Scientist: The starting design is a nanobody against gamma-glutamylcyclotransferase from Ectothiorhodospiraceae, with both chains numbered sequentially.

Target: MTHATDELMLYFAYGSNMSSARLRARVAGAYPVGIGLLVGYRLAFHVLSRKDGSAKCDAYYTGREADAVYGVLFSLPASELAVLDRYEGHPHLYERGVVEVLRPDGAQWEAQTYIGRQAVAGLRPLDWYREHVLRGAREHELPEAYVAQLAAVAADRDTDAERRARELAIYAPA

Nanobody: DVQLQASGGGSVQAGGSLRLSCVASQNLSSFDFMGWYRQVPGSQRERVALIYDEFVLYAGSVEGRFTISRDNAKNSIYLQMNNLKPEDSAVYYCRAGSSNDYWGQGTQVTVSS

This is the structural model for those sequences.
Amino acid sequence: MTHATDELMLYFAYGSNMSSARLRARVAGAYPVGIGLLVGYRLAFHVLSRKDGSAKCDAYYTGREADAVYGVLFSLPASELAVLDRYEGHPHLYERGVVEVLRPDGAQWEAQTYIGRQAVAGLRPLDWYREHVLRGAREHELPEAYVAQLAAVAADRDTDAERRARELAIYAPA
Amino acid sequence: DVQLQASGGGSVQAGGSLRLSCVASQNLSSFDFMGWYRQVPGSQRERVALIYDEFVLYAGSVEGRFTISRDNAKNSIYLQMNNLKPEDSAVYYCRAGSSNDYWGQGTQVTVSS
């Protein structure tokens, strides 16, 4: 009988996975399609990482048209979605769901994304995590004002120098 | 202190066109979003067209007939309304914002059948 082909899925990244180098290290079949806008959500650094105790990105639903989250749409094989789920700590840390993403041409595309399950107050991201977000935002040329807002987010220097070096190694020249 | 001045409303027969204008008291680049809403008496204001940088979002009922645009040199936002229908009759408001939202005064559009 027919063998199922591995269909491509759309994934909307708005945090550290906007960095193609970071995402592809985890999900080799991921390729950027273009930028998008998630209207009715606000970017927040309030998802607690159990690995390092710091904040990770969330797209927090507000329902307000004044609130929007910029990000990058990637295509990836459906078979690799389980790999991405593991890195996102789904279902315990992030819940995966379908959202409508606005494209520059006005089209709205359905894409998978990850939403934090709990908001934790008083957290800051580590500096290398913010750097991943910034590198991704600059790589895909998100609006300059949005990039400036990301750069202004208060971050803590990671006192674990080995972890910091490991995380940032993907951006070192070859 | 931001001020938005909307104009260009009026009466037109169905099938006609109007162009609304909204002049801001500061550079448009200082806003995260801007656009147009409309309100019929007894209803809430509804989105007509919004700009987020290079992204544009239209209400489904106006897509293909209305075009939002901006002219940074004139600090102005426009709404070109073509093929107007009686159901487009409303007070039209411009809106712009960043951390705060600002609204212009309304301009009446009346479309007769």

How does it sit?

Colleague: Its CDR2 lies against the target's strands and neighboring loops, while framework residues Tyr37 and Arg47 engage target Glu65. All structures and binding effects here are computed, not measured.

Scientist: The first round is p.Glu54Gly + p.Gly97Ala. Binder Glu54 grazes target Pro104, and Gly97 has no lasting contact. Does this sacrifice binding strength?

Colleague: No, predicted strength improves, making this the baseline. Gly54 still grazes Pro104, and Ala97 brushes target Arg64 and Ala66. Binder Phe33 now meets target Glu65, and Asp53 gains a backbone hydrogen bond to target Tyr70. Glycine may ease the CDR2 turn, but either mutation could be responsible.

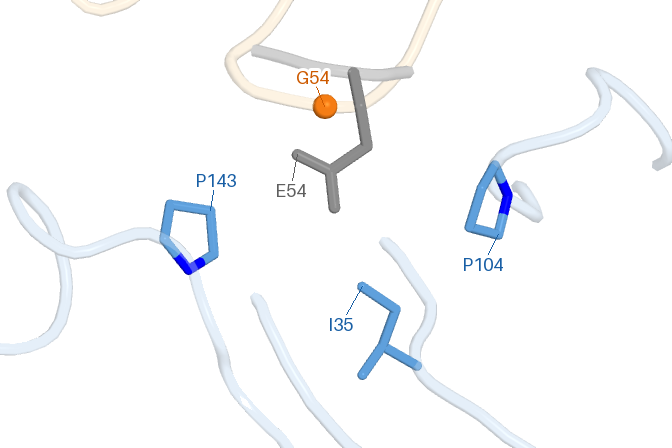
Position 54 in p.Glu54Gly, old side chain gray and new residue orange, with target Ile35, Pro104 and Pro143 in blue. In every panel, a dashed line is a polar contact in that particular model; the text follows the consensus of the predictions, so the two can differ.

Scientist: Binder Ser98 makes a backbone hydrogen bond to target Arg64, which Ser99 skims. True or false: p.Ser98Trp + p.Ser99Glu would boost affinity.

Colleague: False; predicted affinity goes down. Neither new residue keeps a stable contact, so the larger side chains may displace CDR3.

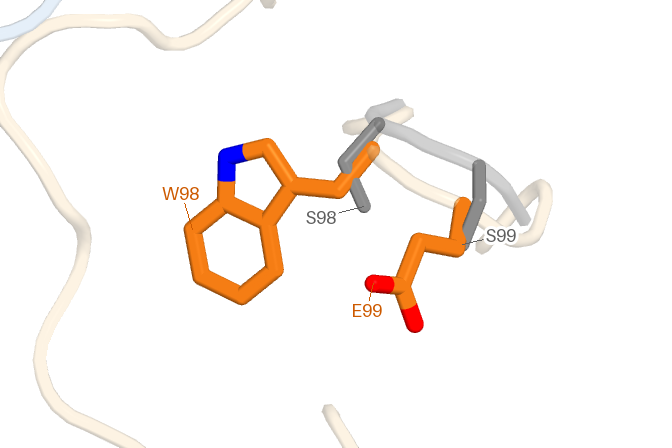
The p.Ser98Trp + p.Ser99Glu site, with no target residue near enough to draw.

Scientist: Take p.Ser99Asp alone, at that serine skimming target Arg64. Does it compromise binding relative to the baseline?

Colleague: No, it's a predicted improvement and is carried forward. Asp99 also only skims Arg64, so contacts don't explain the gain. A negative charge near arginine plausibly helps.

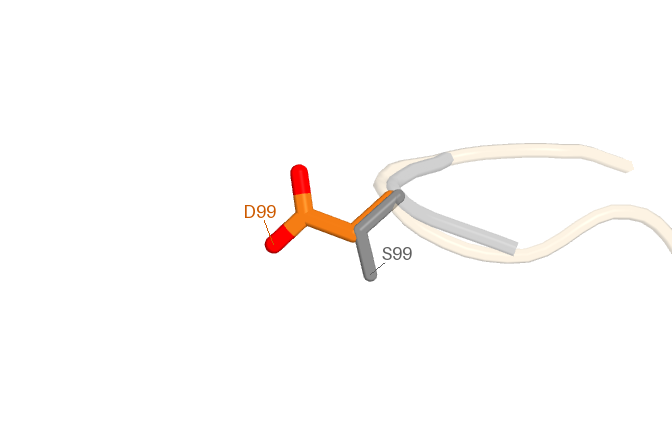
The p.Ser99Asp site, with no target residue in drawing range.

Scientist: Binder Tyr52 rests on target Leu37, Val39 and Ala68 and hydrogen-bonds to Glu65's backbone, while Asp99 brushes Arg64. Any binding penalty from p.Tyr52Arg + p.Asp99Ser?

Colleague: Yes, a large predicted penalty. Arg52 bonds to the backbone of target Glu65 and Ala66 but packs only against Leu37. Ser99 loses contact, and binder Asp101 loses its salt bridge to target Arg64. Arginine probably covers this nonpolar patch poorly, though the earlier gain at 99 is also undone.

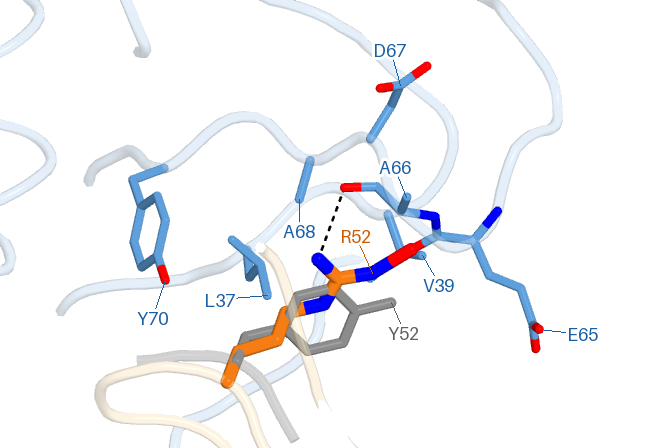
The p.Tyr52Arg site with target Leu37, Val39, Glu65, Ala66, Ala68 and Tyr70.

Scientist: Does p.Ser98Leu, at the serine with the backbone bond to target Arg64, sacrifice strength?

Colleague: Yes, modelled strength falls. Leu98 only grazes Arg64, and the bond disappears, as with tryptophan. A small residue may let the backbone approach properly.

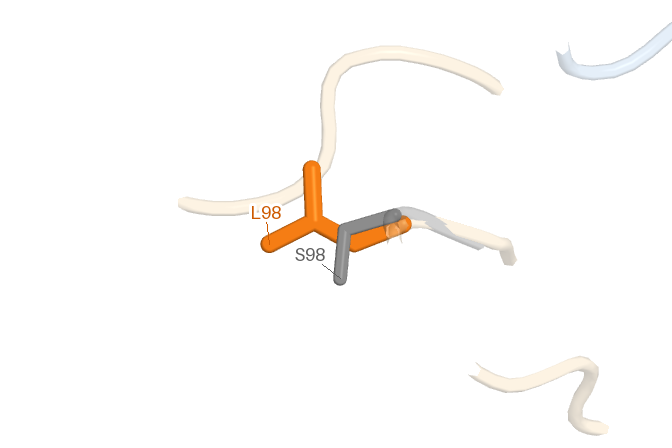
The p.Ser98Leu site, with no target residue close enough to show.

Scientist: Binder Tyr52 covers the target's Leu37 patch, and Val56 lightly touches target Leu102 and Gly106. True or false: p.Tyr52Asp + p.Val56Ala would boost affinity.

Colleague: False; predicted affinity drops sharply, and no reliable binding arrangement emerges. I suspect the short, charged aspartate on a nonpolar surface, though the mutations come together.

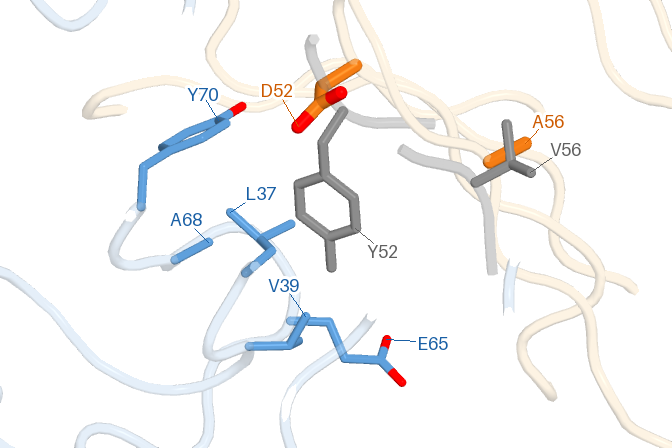
The p.Tyr52Asp + p.Val56Ala variant overlaid on the earlier pose, with target Leu37, Val39, Glu65, Ala68 and Tyr70.

Scientist: Binder Asp53 has its backbone bond to target Tyr70 and leans on Pro143, while Asn100 skims Arg64. Does p.Asp53Gly + p.Asn100Gly compromise binding?

Colleague: Yes, severely, in the prediction. Gly53 hardly reaches Tyr70, which bonds to binder Tyr52 instead. Gly100 still skims Arg64, but binder Asp101's bridge goes. The glycines may loosen both loops.

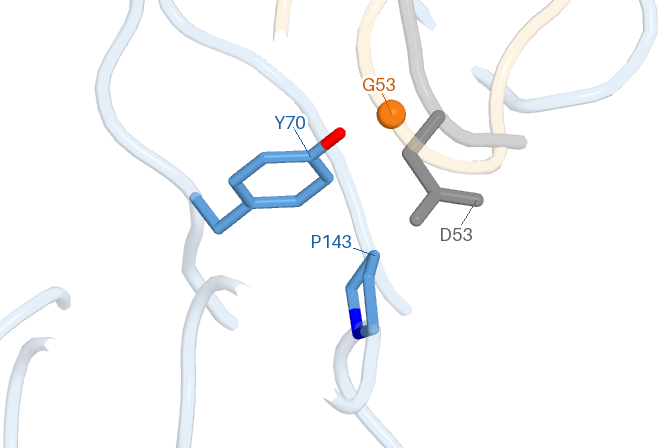
The p.Asp53Gly site with target Tyr70 and Pro143.

Scientist: Any penalty from p.Asp53Phe + p.Arg95Val? Binder Asp53 meets target Tyr70 and Pro143, and Arg95 sits near the like-charged target Arg64.

Colleague: Yes, a heavy one is predicted. Phe53 spreads over target Tyr70, Pro143, Ala145, Tyr146 and Gln149 but lacks the backbone bond, and Val95 has no steady partner. The extra packing may not repay that bond, or Arg95 may be useful despite its charge.

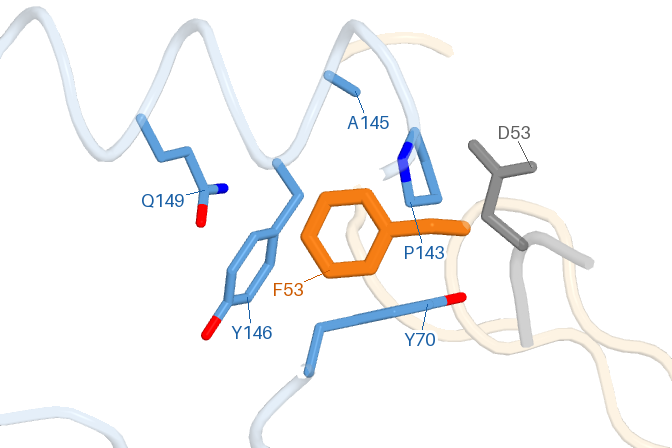
The p.Asp53Phe site with target Tyr70, Pro143, Ala145, Tyr146 and Gln149.

Scientist: Next is p.Asp53Gly + p.Ala97Val, changing that same aspartate and the alanine brushing target Arg64 and Ala66. Is strength sacrificed?

Colleague: Yes, computed strength declines. Val97 settles against Ala66, but Gly53 again scarcely meets Tyr70, and binder Ser98 and Asp101 lose their bonds to Arg64. Valine may nudge CDR3 aside, though its share is unclear.

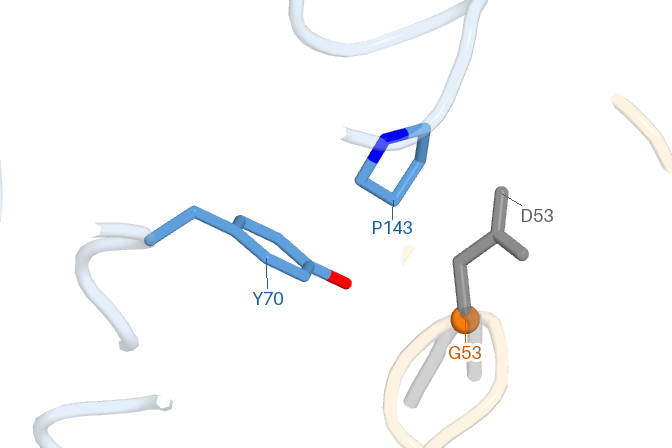
The p.Asp53Gly position beside target Tyr70 and Pro143.

Scientist: Binder Phe55 nestles among target Ile35, Gly36, Leu37, Tyr70, Leu102, Arg103 and Pro104, while Ala97 brushes Arg64 and Ala66. True or false: p.Phe55Asn + p.Ala97Ile would boost affinity.

Colleague: False; expected affinity plunges, with no dependable placement on the target. Small, polar asparagine probably cannot fill that largely hydrophobic pocket, and isoleucine may add crowding.

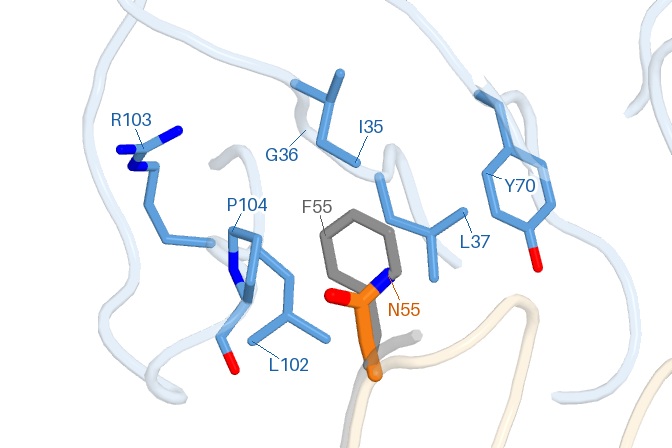
The p.Phe55Asn variant overlaid on the earlier pose, with target Ile35, Gly36, Leu37, Tyr70 and Leu102 through Pro104.

Scientist: Binder Asp32 grazes target Gln149, and Val56 grazes Leu102 and Gly106. Does p.Asp32Glu + p.Val56Ala compromise binding?

Colleague: Yes, predicted binding weakens. The longer Glu32 hydrogen-bonds to Gln149, and Ala56 keeps its light contacts. However, binder Ser98 and Asp101 release target Arg64, an indirect loss that may outweigh the new bond.

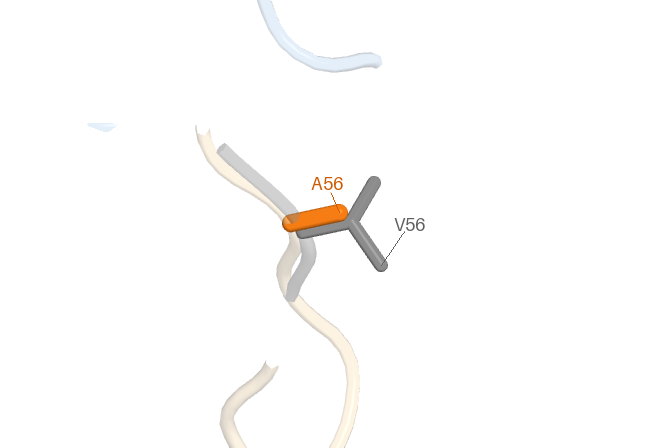
The p.Val56Ala site, with no target residue near enough to draw.

Scientist: Binder Leu50 lies against target Glu65, and Asp53 against Tyr70 and Pro143. Any penalty from p.Leu50Ile + p.Asp53Leu?

Colleague: Yes, the model gives a penalty. Ile50 retains Glu65, while Leu53 keeps the backbone bond and packs against target Tyr70, Pro143 and Ala145. These contacts don't account for the decline.

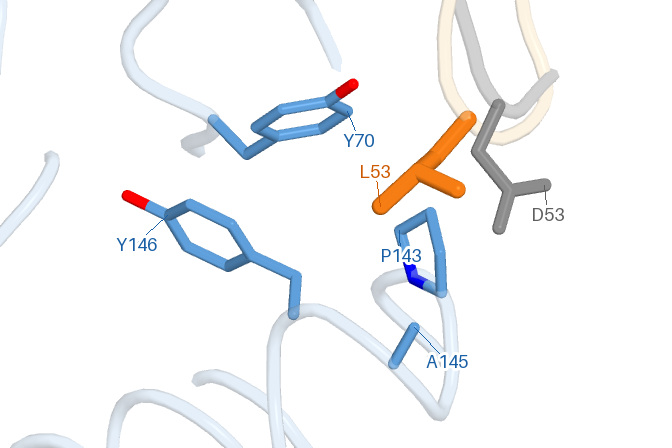
The p.Asp53Leu site with target Tyr70, Pro143, Ala145 and Tyr146.

Scientist: Binder Phe33 rests on target Glu65 and Ala66, and Asn100 skims Arg64. Does p.Phe33Leu + p.Asn100Asp sacrifice strength?

Colleague: No, predicted strength improves, and this becomes the baseline. Leu33 keeps both contacts, while Asp100 has no steady one. Binder Tyr52 reaches target Leu102, and Val56 pairs its backbone with target Pro104 and touches Asp105. Binder Arg95 leaves target Arg64, though Asp101's bridge and Leu50's contact are lost. The nanobody may seat better overall, with neither mutation individually credited.

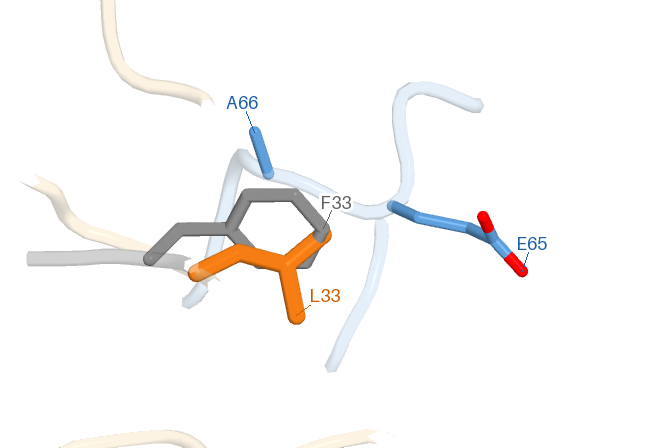
The p.Phe33Leu site with target Glu65 and Ala66.

Scientist: Binder Gly54 grazes target Pro104, and Phe55 fills its pocket. True or false: p.Gly54Gln + p.Phe55Met would boost affinity.

Colleague: False; modelled affinity falls steeply. Met55 touches the same residues and Gln54 reaches target Pro143, but the backbone bonds of binder Asp53 and Val56 vanish. The turn may need glycine's freedom, phenylalanine's rigid ring, or both.

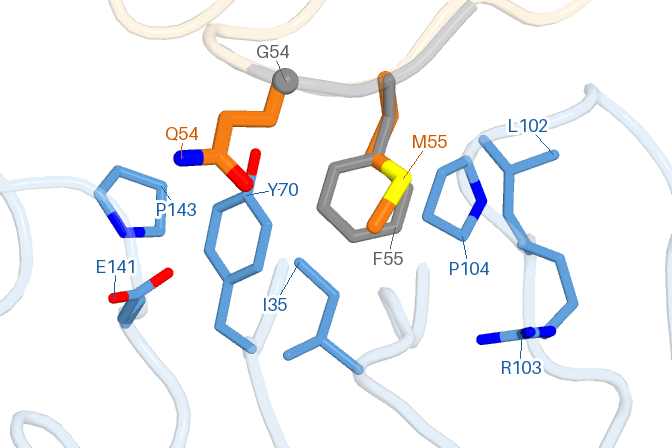
The p.Gly54Gln + p.Phe55Met site with target Ile35, Tyr70, Leu102, Arg103, Pro104, Glu141 and Pro143.

Scientist: Binder Tyr52 now spans target Leu37, Val39, Ala68 and Leu102, and Asp99 forms a salt bridge with target Arg42. Does p.Tyr52His + p.Asp99Lys compromise binding?

Colleague: Yes, greatly, by prediction. His52 bonds to the backbone of target Glu65 and Ala66 but misses Val39 and Leu102. Lys99 merely brushes Arg64, and binder Val56 leaves target Pro104 and Asp105. The smaller ring and reversed charge could both hurt.

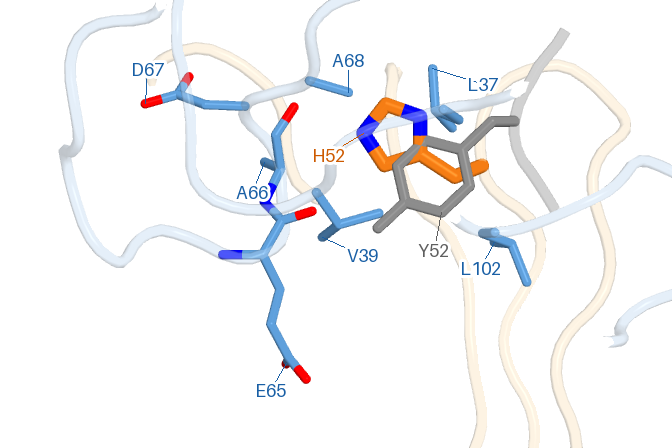
The p.Tyr52His site with target Leu37, Val39, Glu65 through Ala68, and Leu102.

Scientist: Which design is best overall?

Colleague: The one carrying p.Phe33Leu + p.Glu54Gly + p.Gly97Ala + p.Ser99Asp + p.Asn100Asp. It is predicted to bind far better than the start, with a confidently modelled interface.

Its sequence: DVQLQASGGGSVQAGGSLRLSCVASQNLSSFDLMGWYRQVPGSQRERVALIYDGFVLYAGSVEGRFTISRDNAKNSIYLQMNNLKPEDSAVYYCRAASDDDYWGQGTQVTVSS

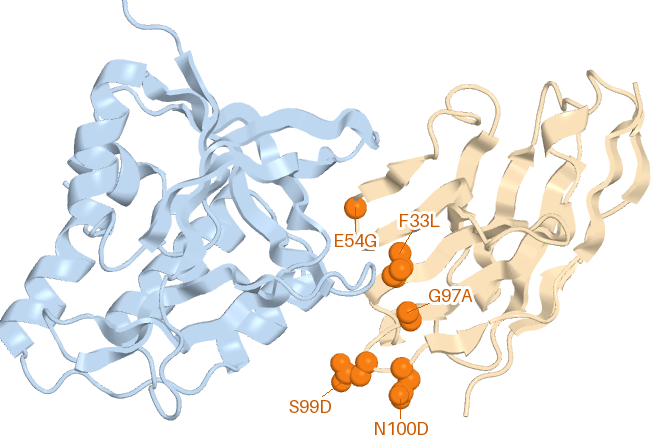
The final complex, target pale blue and binder pale orange, with side chains that differ from the start as orange spheres.

Scientist: What does this target want from a binder?

Colleague: The predictions favor aromatic anchors in CDR2: Tyr52 over target Leu37 and Val39, and Phe55 in the pocket between target Ile35, Tyr70 and Pro104. Around them, binder Asp53, Gly54 and Val56 suit a turn that makes backbone bonds to target Tyr70 and Pro104.

They also favor complementary charge, with binder Arg47 and Arg95 meeting target Glu65, assisted by Tyr37's hydrogen bond, and binder Asp99 meeting target Arg42. Leucine suits binder position 33, and small residues suit 97 and 98.

The predictions disfavor bulk at 98 and, judging from paired mutations, replacing either aromatic, swapping Asp53 for glycine or a hydrophobe, or putting lysine at 99. Extra contact alone does not guarantee better predicted binding.